# A minibinder on the exposed strand of a DUF2493 protein

The binder covers a surface of the DUF2493 domain-containing protein from Nocardia pulmonis that is built around an exposed β-strand. Beside this strand lie a pair of tryptophans, a helix bearing two aspartates, and other charged helical residues. The 65-residue minibinder meets it with a strand of its own, supported by a helix, a loop and a second strand. Every structure and binding outcome described here is a computational prediction, not a measurement.

Target sequence: MNGYRLVIFMGTRINHLRLRRVVVAELEREQALAHEAAKALFVAVGDCPSGVDGYVRGWCAAHLARSDWRVFEADWARYGRAAGPIRNRAMCRAYSDADTAVGLPSSWDRALSKGTWDCLDAADELGLPTRVIGPEVWR

Starting binder sequence: MKEISEEVKEKALKLYKAYRKSSSGNHNFEIVFQAPDKKSKEPRIHRVLFIPKSPDSSSYEIKLE

Predicted starting complex, target first:
């Protein structure tokens, strides 16, 4: 995507004030990096109603033109319990040229933050530059 | 940046080896975590970027951000 710095966000469903502050700080960091490169910021994010997805969508709605961010919805009606993992891979594949994928899991234990680690693993396996923000940064 | 302790660098390396699972090995992997600053002991965010030097990720360059 010429003219864009392209970032994918993924993370925990947990609502937490310190998490929101960290997510906003990461978005501001990415926006500054985009502007330093004479680019606009483009953000890809999931449709989870809470946690990181919610905070990212809220920030994007307030700070970006609607054409500069995209929400990837999980199709529960079609895929049931597989909808999340399928959406995660569709998002990472759609933006395989992303400048980074940023993930904020609730735990370093994969079993305690399965959805986020599934998405981070998808990004890593697709060869996306990946940033993992440890839960101790906000918890 | 030169204030990061050897213990913090070793933690970053352990996390990198545990969580980097890509077979491509040609993309950057950054680990961000909080640990006490070496001098002040106050919580500090450490940003450690791993830049692979080979396709199999068996060697890498480390940058502190």
């Amino acid at each position: 995507m010429n003219g864009y710095r392209l970032v994918i966000f993924m993370g925990t469903r947990i609502n937490h004030l310190r998490l929101r502050r960290v997510v906003v700080a990461e978005l501001e960091r990415e926006q500054a990096l985009a502007h330093e490169a004479a680019k606009a910021l483009f953000v890809a994010v999931g449709d989870c109603p809470s946690g990181v997805d919610g905070y990212v969508r809220g920030w994007c709605a307030a700070h970006l033109a609607r054409s500069d961010w995209r929400v990837f919805e999980a199709d529960w009606a079609r895929y049931g319990r597989a909808a999340g993992p399928i959406r995660n891979r569709a998002m990472c594949r759609a933006y395989s040229d992303a400048d980074t994928a940023v993930g904020l899991p609730s735990s370093w234990d994969r079993a305690l933050s399965k959805g986020t680690w599934d998405c981070l693993d998808a990004a890593d396996e697709l060869g996306l530059p990946t940033r993992v923000i440890g839960p101790e940064v906000w918890r | 940046m030169k204030e990061i302790s050897e213990e913090v660098k070793e933690k970053a390396l352990k996390l990198y080896k545990a969580y980097r699972k890509s077979s491509s090995g040609n993309h950057n992997f950054e680990i961000v975590f909080q640990a006490p600053d070496k001098k002040s002991k106050e919580p500090r965010i450490h940003r450690v970027l791993f830049i692979p030097k080979s396709p199999d990720s068996s060697s890498y360059e480390i940058k502190l951000e």

Each mutant is made from, and compared with, the best design so far, called the parent. All replacements are in the binder.

## The loop and the first strand

The first mutant carries R20K, at a loop arginine that only grazes target D124. Against the parent, it likely ties on binding. Lysine stays just as far out on the margin, and exchanging one positive charge for another there seems to matter little. The starting design remains the parent.

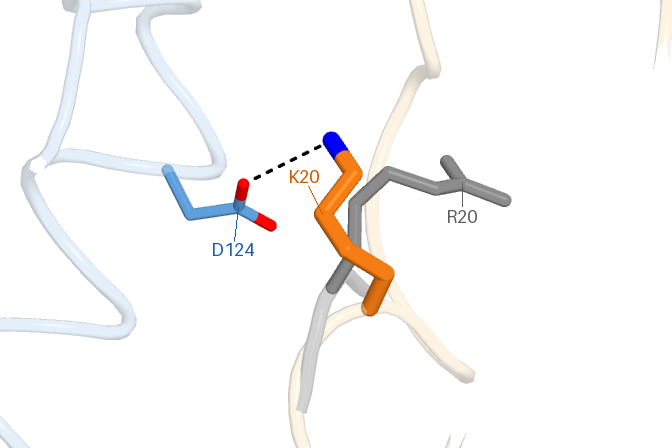
R20K beside target D124, with the old side chain gray, the new one orange and target residues blue, as in all the close-ups. Throughout, dashed lines are the polar contacts of just the one model drawn; some don't hold up in repeat predictions, and the text doesn't count them.

L15V/S24A/F33Y changes a helix leucine resting on target W108, a loop serine brushing target G127, and a strand phenylalanine at the fringe of target E136 and V137. It is predicted to make a much poorer binder. V15 still meets W108 and Y33 lies against E136, but A24 has no steady partner. Binder Y19 loses its hold on W108, and binder S22 its backbone hydrogen bond to target D124. The helix and loop may have shifted, though no single replacement can be blamed.

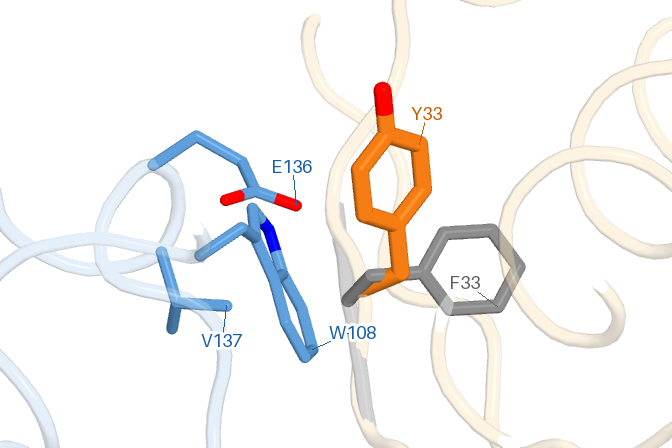
F33Y with target W108, E136 and V137.

E30K reverses a charge in the binder's first strand. The glutamate's backbone hydrogen-bonds to target T130 and V132, while its side chain lies along target R131 and forms a salt bridge with it. The replacement sharply weakens predicted affinity, and no reliable bound arrangement emerges. Lysine probably turns attraction to R131 into repulsion just where the strands pair.

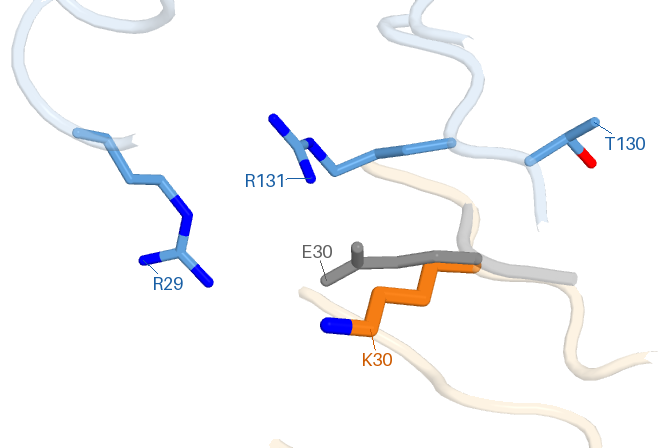
E30K with target R29, T130 and R131.

E30H puts a largely neutral ring in place of the same salt-bridging glutamate. The modelled interaction is far weaker than the parent's. Histidine keeps the backbone pairing and hydrogen-bonds to target R131, which also gains a salt bridge from binder E65. Meanwhile, binder Y19 moves from target W108 and R110 toward L120 and T130. A neutral hydrogen bond appears to be a poor substitute for the charge pair at this position.

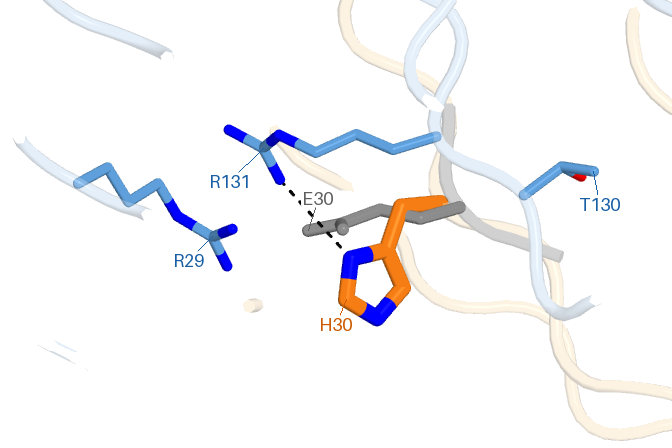
E30H with target R29, T130 and R131.

F29Y/Q34R/E65D alters a phenylalanine lying on target T130 and V132, a glutamine against target E136, and the terminal glutamate paired with target R29. The complex is predicted to hold about as before. Y29 hydrogen-bonds to target D124 and R34 reaches both E136 and V137, but D65 loses its partner and binder K11 its salt bridge to E136. Gains and losses may cancel, and the parent stays.

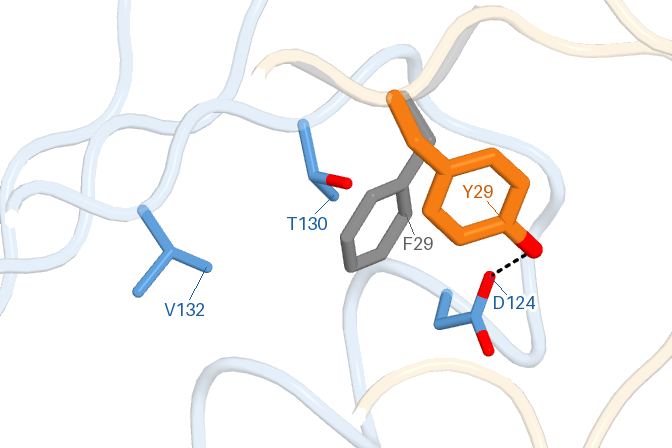
F29Y with target D124, T130 and V132.

## The tryptophan patch and its neighbors

Y19I/H27N/Q34L changes three separate parts of the interface. The helix tyrosine contacts target W108, R110 and W117 and hydrogen-bonds to the W108 backbone. The loop histidine bonds to target D124 and covers G127 through P129, while the glutamine rests on target E136. Together, the replacements push predicted binding upward, and this mutant becomes the parent.

I19 nestles against both tryptophans, and its backbone hydrogen-bonds to R110. N27 bonds to D124 and the L128 backbone, and L34 stays on E136, although binder S22 loses its bond to D124. A compact hydrocarbon may suit the aromatic patch, and a small amide the exposed backbone, but their contributions cannot be separated.

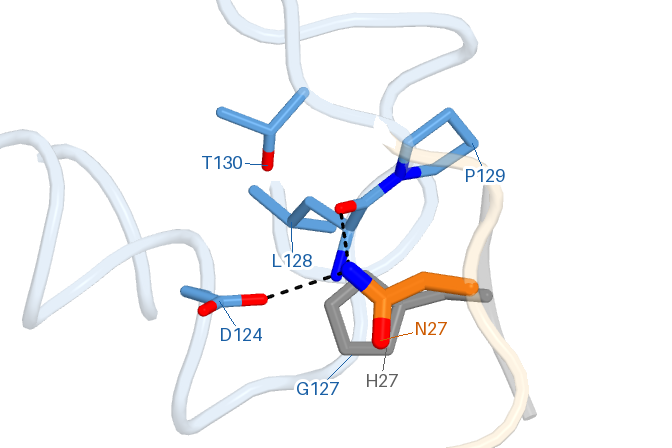
H27N with target D124, G127, L128, P129 and T130.

E30D shortens the acid facing target R131 by one carbon. Against the new parent, it likely loses on binding. Aspartate preserves both the salt bridge and the strand pairing, while binder K21 stops packing against target D121. The contacts explain little, but the shorter side chain may reach R131 only with less favorable geometry.

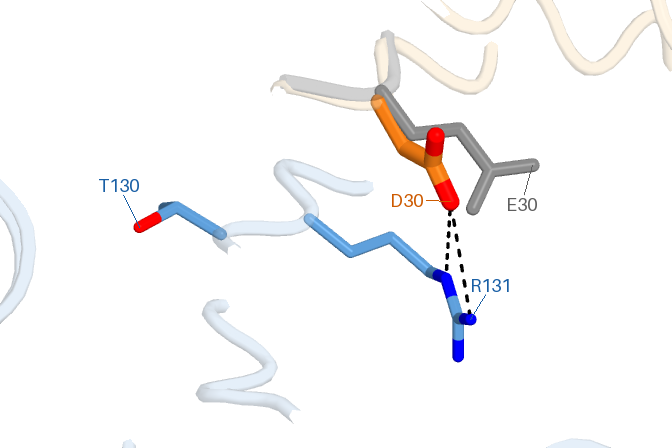
E30D with target T130 and R131.

R20K is next made in this parent, where the arginine forms a salt bridge with target D124. It is predicted to leave binding essentially unchanged. Lysine keeps the bridge, and binder S23 and G25 gain hydrogen bonds to D124, while binder I19 loses contact with target W108 and R110. Either positive side chain seems to serve, and R20 is retained.

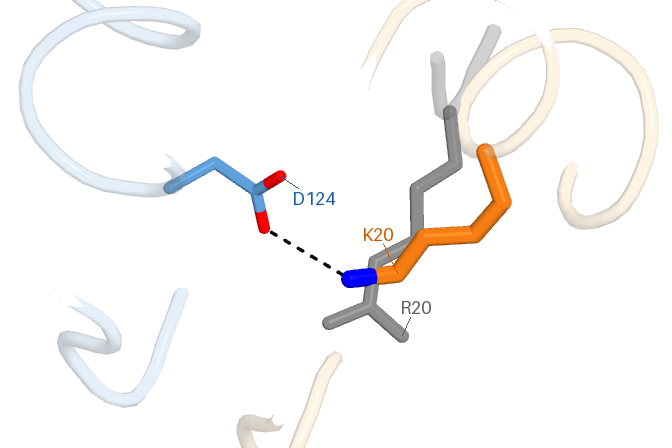
R20K with target D124.

## The helix and the flanks of the sheet

L15G/L34H/R47Y replaces the leucines on target W108 and E136, along with a second-strand arginine that pairs with target E26 despite lying near target R29 and R131. Predicted affinity falls steeply, and the binder has no dependable placement. Glycine removes the side chain from W108 and may loosen the helix, while tyrosine cannot form the salt bridge. Any of the three changes could contribute.

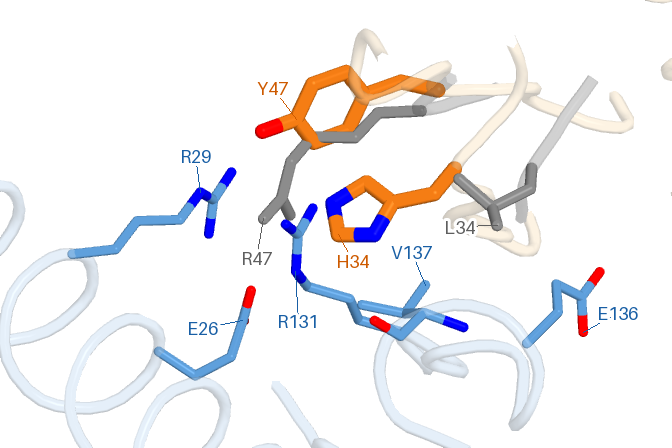
R47Y and L34H with target E26, R29, R131, E136 and V137.

K14E/I19V/K21E changes a helix lysine with no steady partner, the isoleucine on the target's tryptophans, and a loop lysine that lies against target R110 and forms a salt bridge with D121. The computed interaction is much weaker than the parent's. V19 keeps the isoleucine's contacts, but neither glutamate engages the target, and binder K11 and I45 lose target E136 and V137, respectively. Added negative charge near the target's aspartates is one plausible cause, though it is not isolated here.

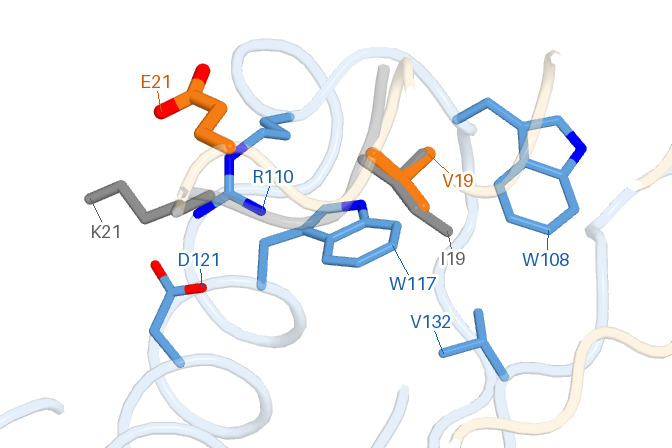
I19V and K21E with target W108, R110, W117, D121 and V132.

L15T places a smaller, partly polar residue where leucine touches target W108. The modelled complex is about as stable as before, so the parent is kept. Threonine still rests on the tryptophan, although binder K21 no longer packs against target D121. This contact apparently does not require the full bulk of leucine.

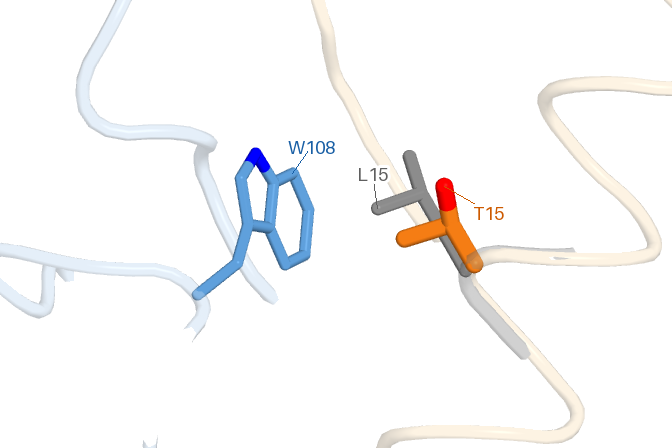
L15T with target W108.

L15M/V32M/L34Q exchanges the leucines on target W108 and E136 and a strand valine that lies against target R131 and I133, pairing through its backbone with V132 and G134. The combination pushes predicted binding downward. Both methionines keep the old contacts, and Q34 adds a backbone hydrogen bond to E136. However, the salt bridges from binder K11 to E136 and from binder E30 to R131 disappear. Longer, more flexible side chains may disturb these neighboring pairs.

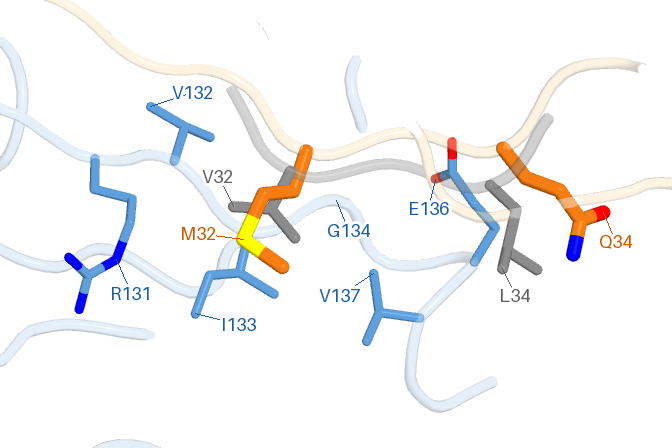
V32M and L34Q with target R131, V132, I133, G134, E136 and V137.

E30Y/L34S/R47M replaces the residues forming salt bridges with target R131 and E26, plus the leucine on target E136. Against the parent, it likely loses heavily on binding. No convincing docked structure results. Removing both charge pairs is a reasonable explanation, consistent with the single replacements at position 30, though serine's smaller surface may also count.

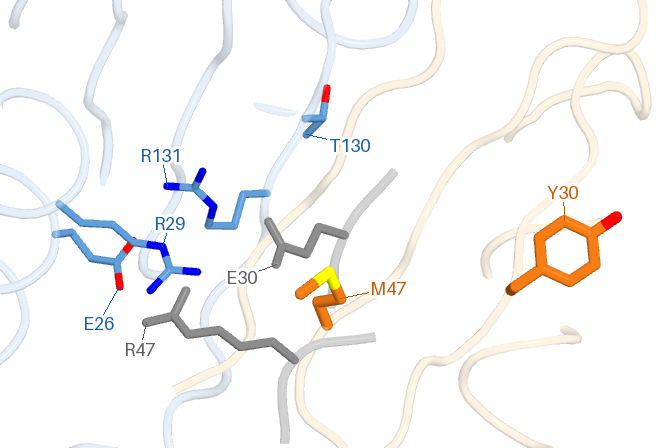
E30Y and R47M, overlaid on the parent's pose, with target E26, R29, T130 and R131.

## Around the aspartates and the paired strands

K21Q neutralizes the lysine that contacts target R110 and pairs with D121. It is predicted to leave an about equally good binder, and is not carried forward. Glutamine finds no steady partner, while binder S23 gains a hydrogen bond to target D124 and binder F29 slips away from it. The D121 salt bridge seems dispensable, perhaps because nearby R110 offsets its benefit to a lysine.

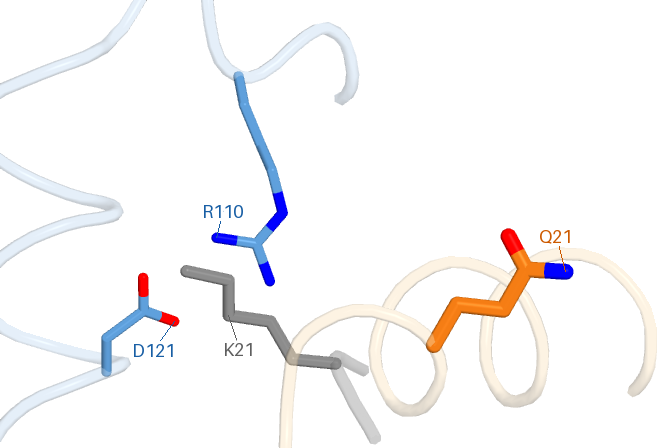
K21Q with target R110 and D121.

N27I/F29E/E65A replaces the asparagine bonded to target D124 and L128, the phenylalanine covering target D124, T130 and V132, and the glutamate paired with target R29. This weakens predicted affinity. I27 touches only target G127, E29 brings a negative charge close to D124, and A65 has no lasting contact. Lost hydrogen bonds, lost packing and charge repulsion could all play a part.

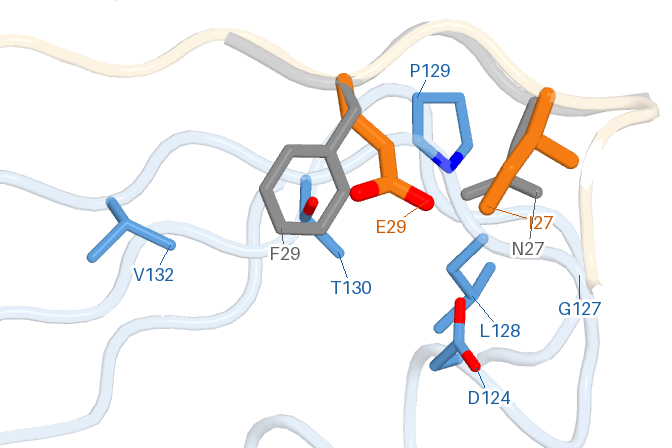
N27I and F29E with target D124, G127, L128, P129, T130 and V132.

L15F/N28L/E30W alters the leucine on target W108, an asparagine paired by its backbone with target T130, and the glutamate on target R131. The mutant forms a far weaker modelled interaction than the parent. The backbone bonds survive, F15 meets W108 and W30 lies on R131, but the salt bridge to R131 is gone, as is that from binder K11 to target E136. Aromatic packing seems unable to replace the charge, although the other replacements may share the cost.

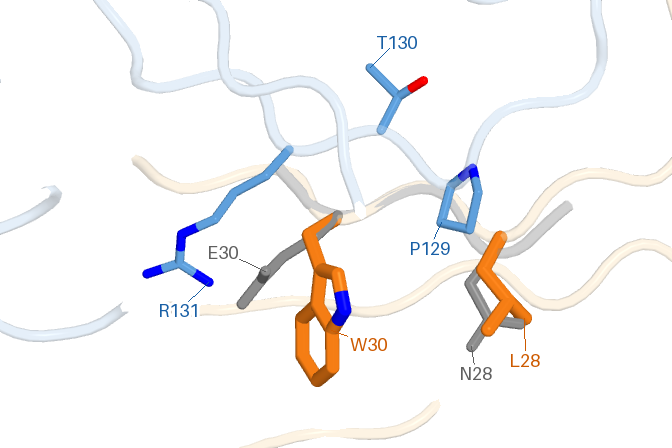
E30W and N28L with target P129, T130 and R131.

R20K/K21E/D56T changes the basic residues paired with target D124 and D121, and a loop aspartate with no steady target contact. The complex is predicted to weaken. K20 keeps its salt bridge, E21 and T56 have no partners, and binder I19 loses target W108 and R110. Binder S22 and S23 pick up contacts with R110 and D124, respectively. Since R20K and K21Q are each tolerated alone, an acid near D121 is the likeliest cause, though D56T is not tested separately.

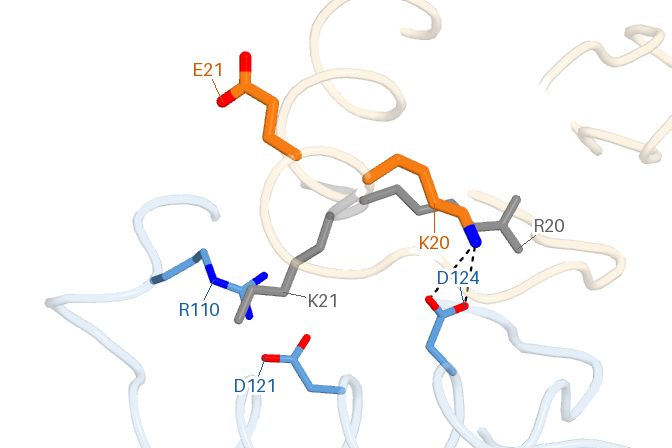
K21E and R20K with target R110, D121 and D124.

S22K lengthens a loop serine that has no steady target contact in this parent. It pushes predicted binding upward, and the mutant becomes the parent. Lysine lies against target D124, forms a salt bridge with its side chain and hydrogen-bonds to its backbone. Because this is the only replacement, the gain belongs to it, probably through supplying both the reach and the charge that D124 can use.

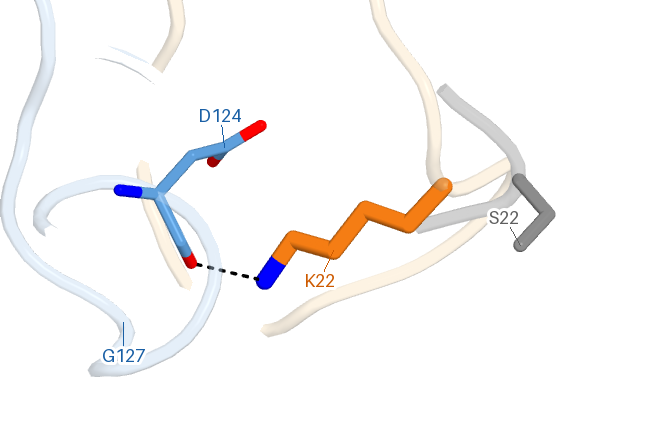
S22K with target D124 and G127.

K11A/I19F/E30P replaces the lysine paired with target E136, the isoleucine on target W108, W117 and V132, and the strand glutamate facing target R131. Against the parent, it likely loses by a wide margin, and no trustworthy complex is obtained. Proline lacks the backbone NH needed for strand pairing, the side chains for two salt bridges are removed, and phenylalanine may crowd the tryptophans. These effects cannot be disentangled.

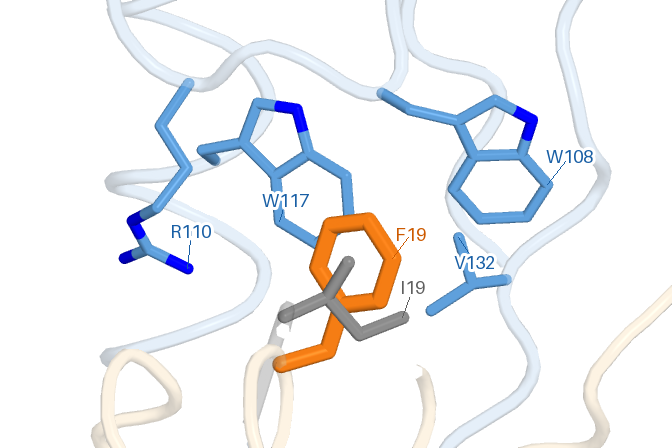
I19F, overlaid on the parent's pose, with target W108, R110, W117 and V132.

## The interface as a whole

The best design carries Y19I/S22K/H27N/Q34L. It is predicted to bind far better than the starting design, and its interface is modelled with confidence.

Final binder sequence: MKEISEEVKEKALKLYKAIRKKSSGNNNFEIVFLAPDKKSKEPRIHRVLFIPKSPDSSSYEIKLE

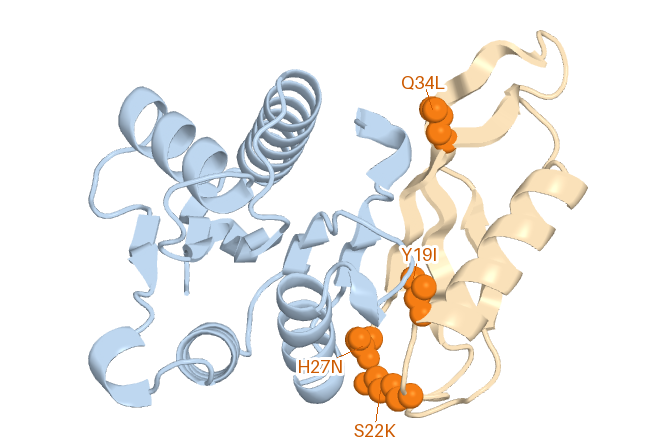
The whole final complex, with the target pale blue, the binder pale orange and side chains that differ from the start as orange spheres.

The predictions favor a binder that pairs its backbone with the target's exposed strand, through binder positions 28, 30 and 32 against target T130, V132 and G134. The clearest side-chain preference is glutamate at position 30, facing target R131. Even aspartate falls short, and every mutant without an acid there fares much worse.

Around target D124, the predictions favor positive charge and hydrogen-bond donors: lysine at binder position 22, arginine or lysine at 20, and, on less direct evidence, asparagine at 27. Position 21 accepts lysine or glutamine. Acids at 21 or 29, near the target's aspartates, appear only in mutants with weaker predicted binding and are best avoided.

Over target W108 and W117, the favored design uses moderate-sized hydrophobic residues, with isoleucine at binder position 19 and leucine at 15, where threonine is also tolerated. Binder F29, V32, L34 and I45 add packing along the sheet, and K11 and R47 pair with target E136 and E26. These are sensible to retain, although none is tested alone. Glycine in the contacting helix and proline in the pairing strand are risks on chemical grounds, and the predictions give no support to trading the central charge pair for a bulky ring.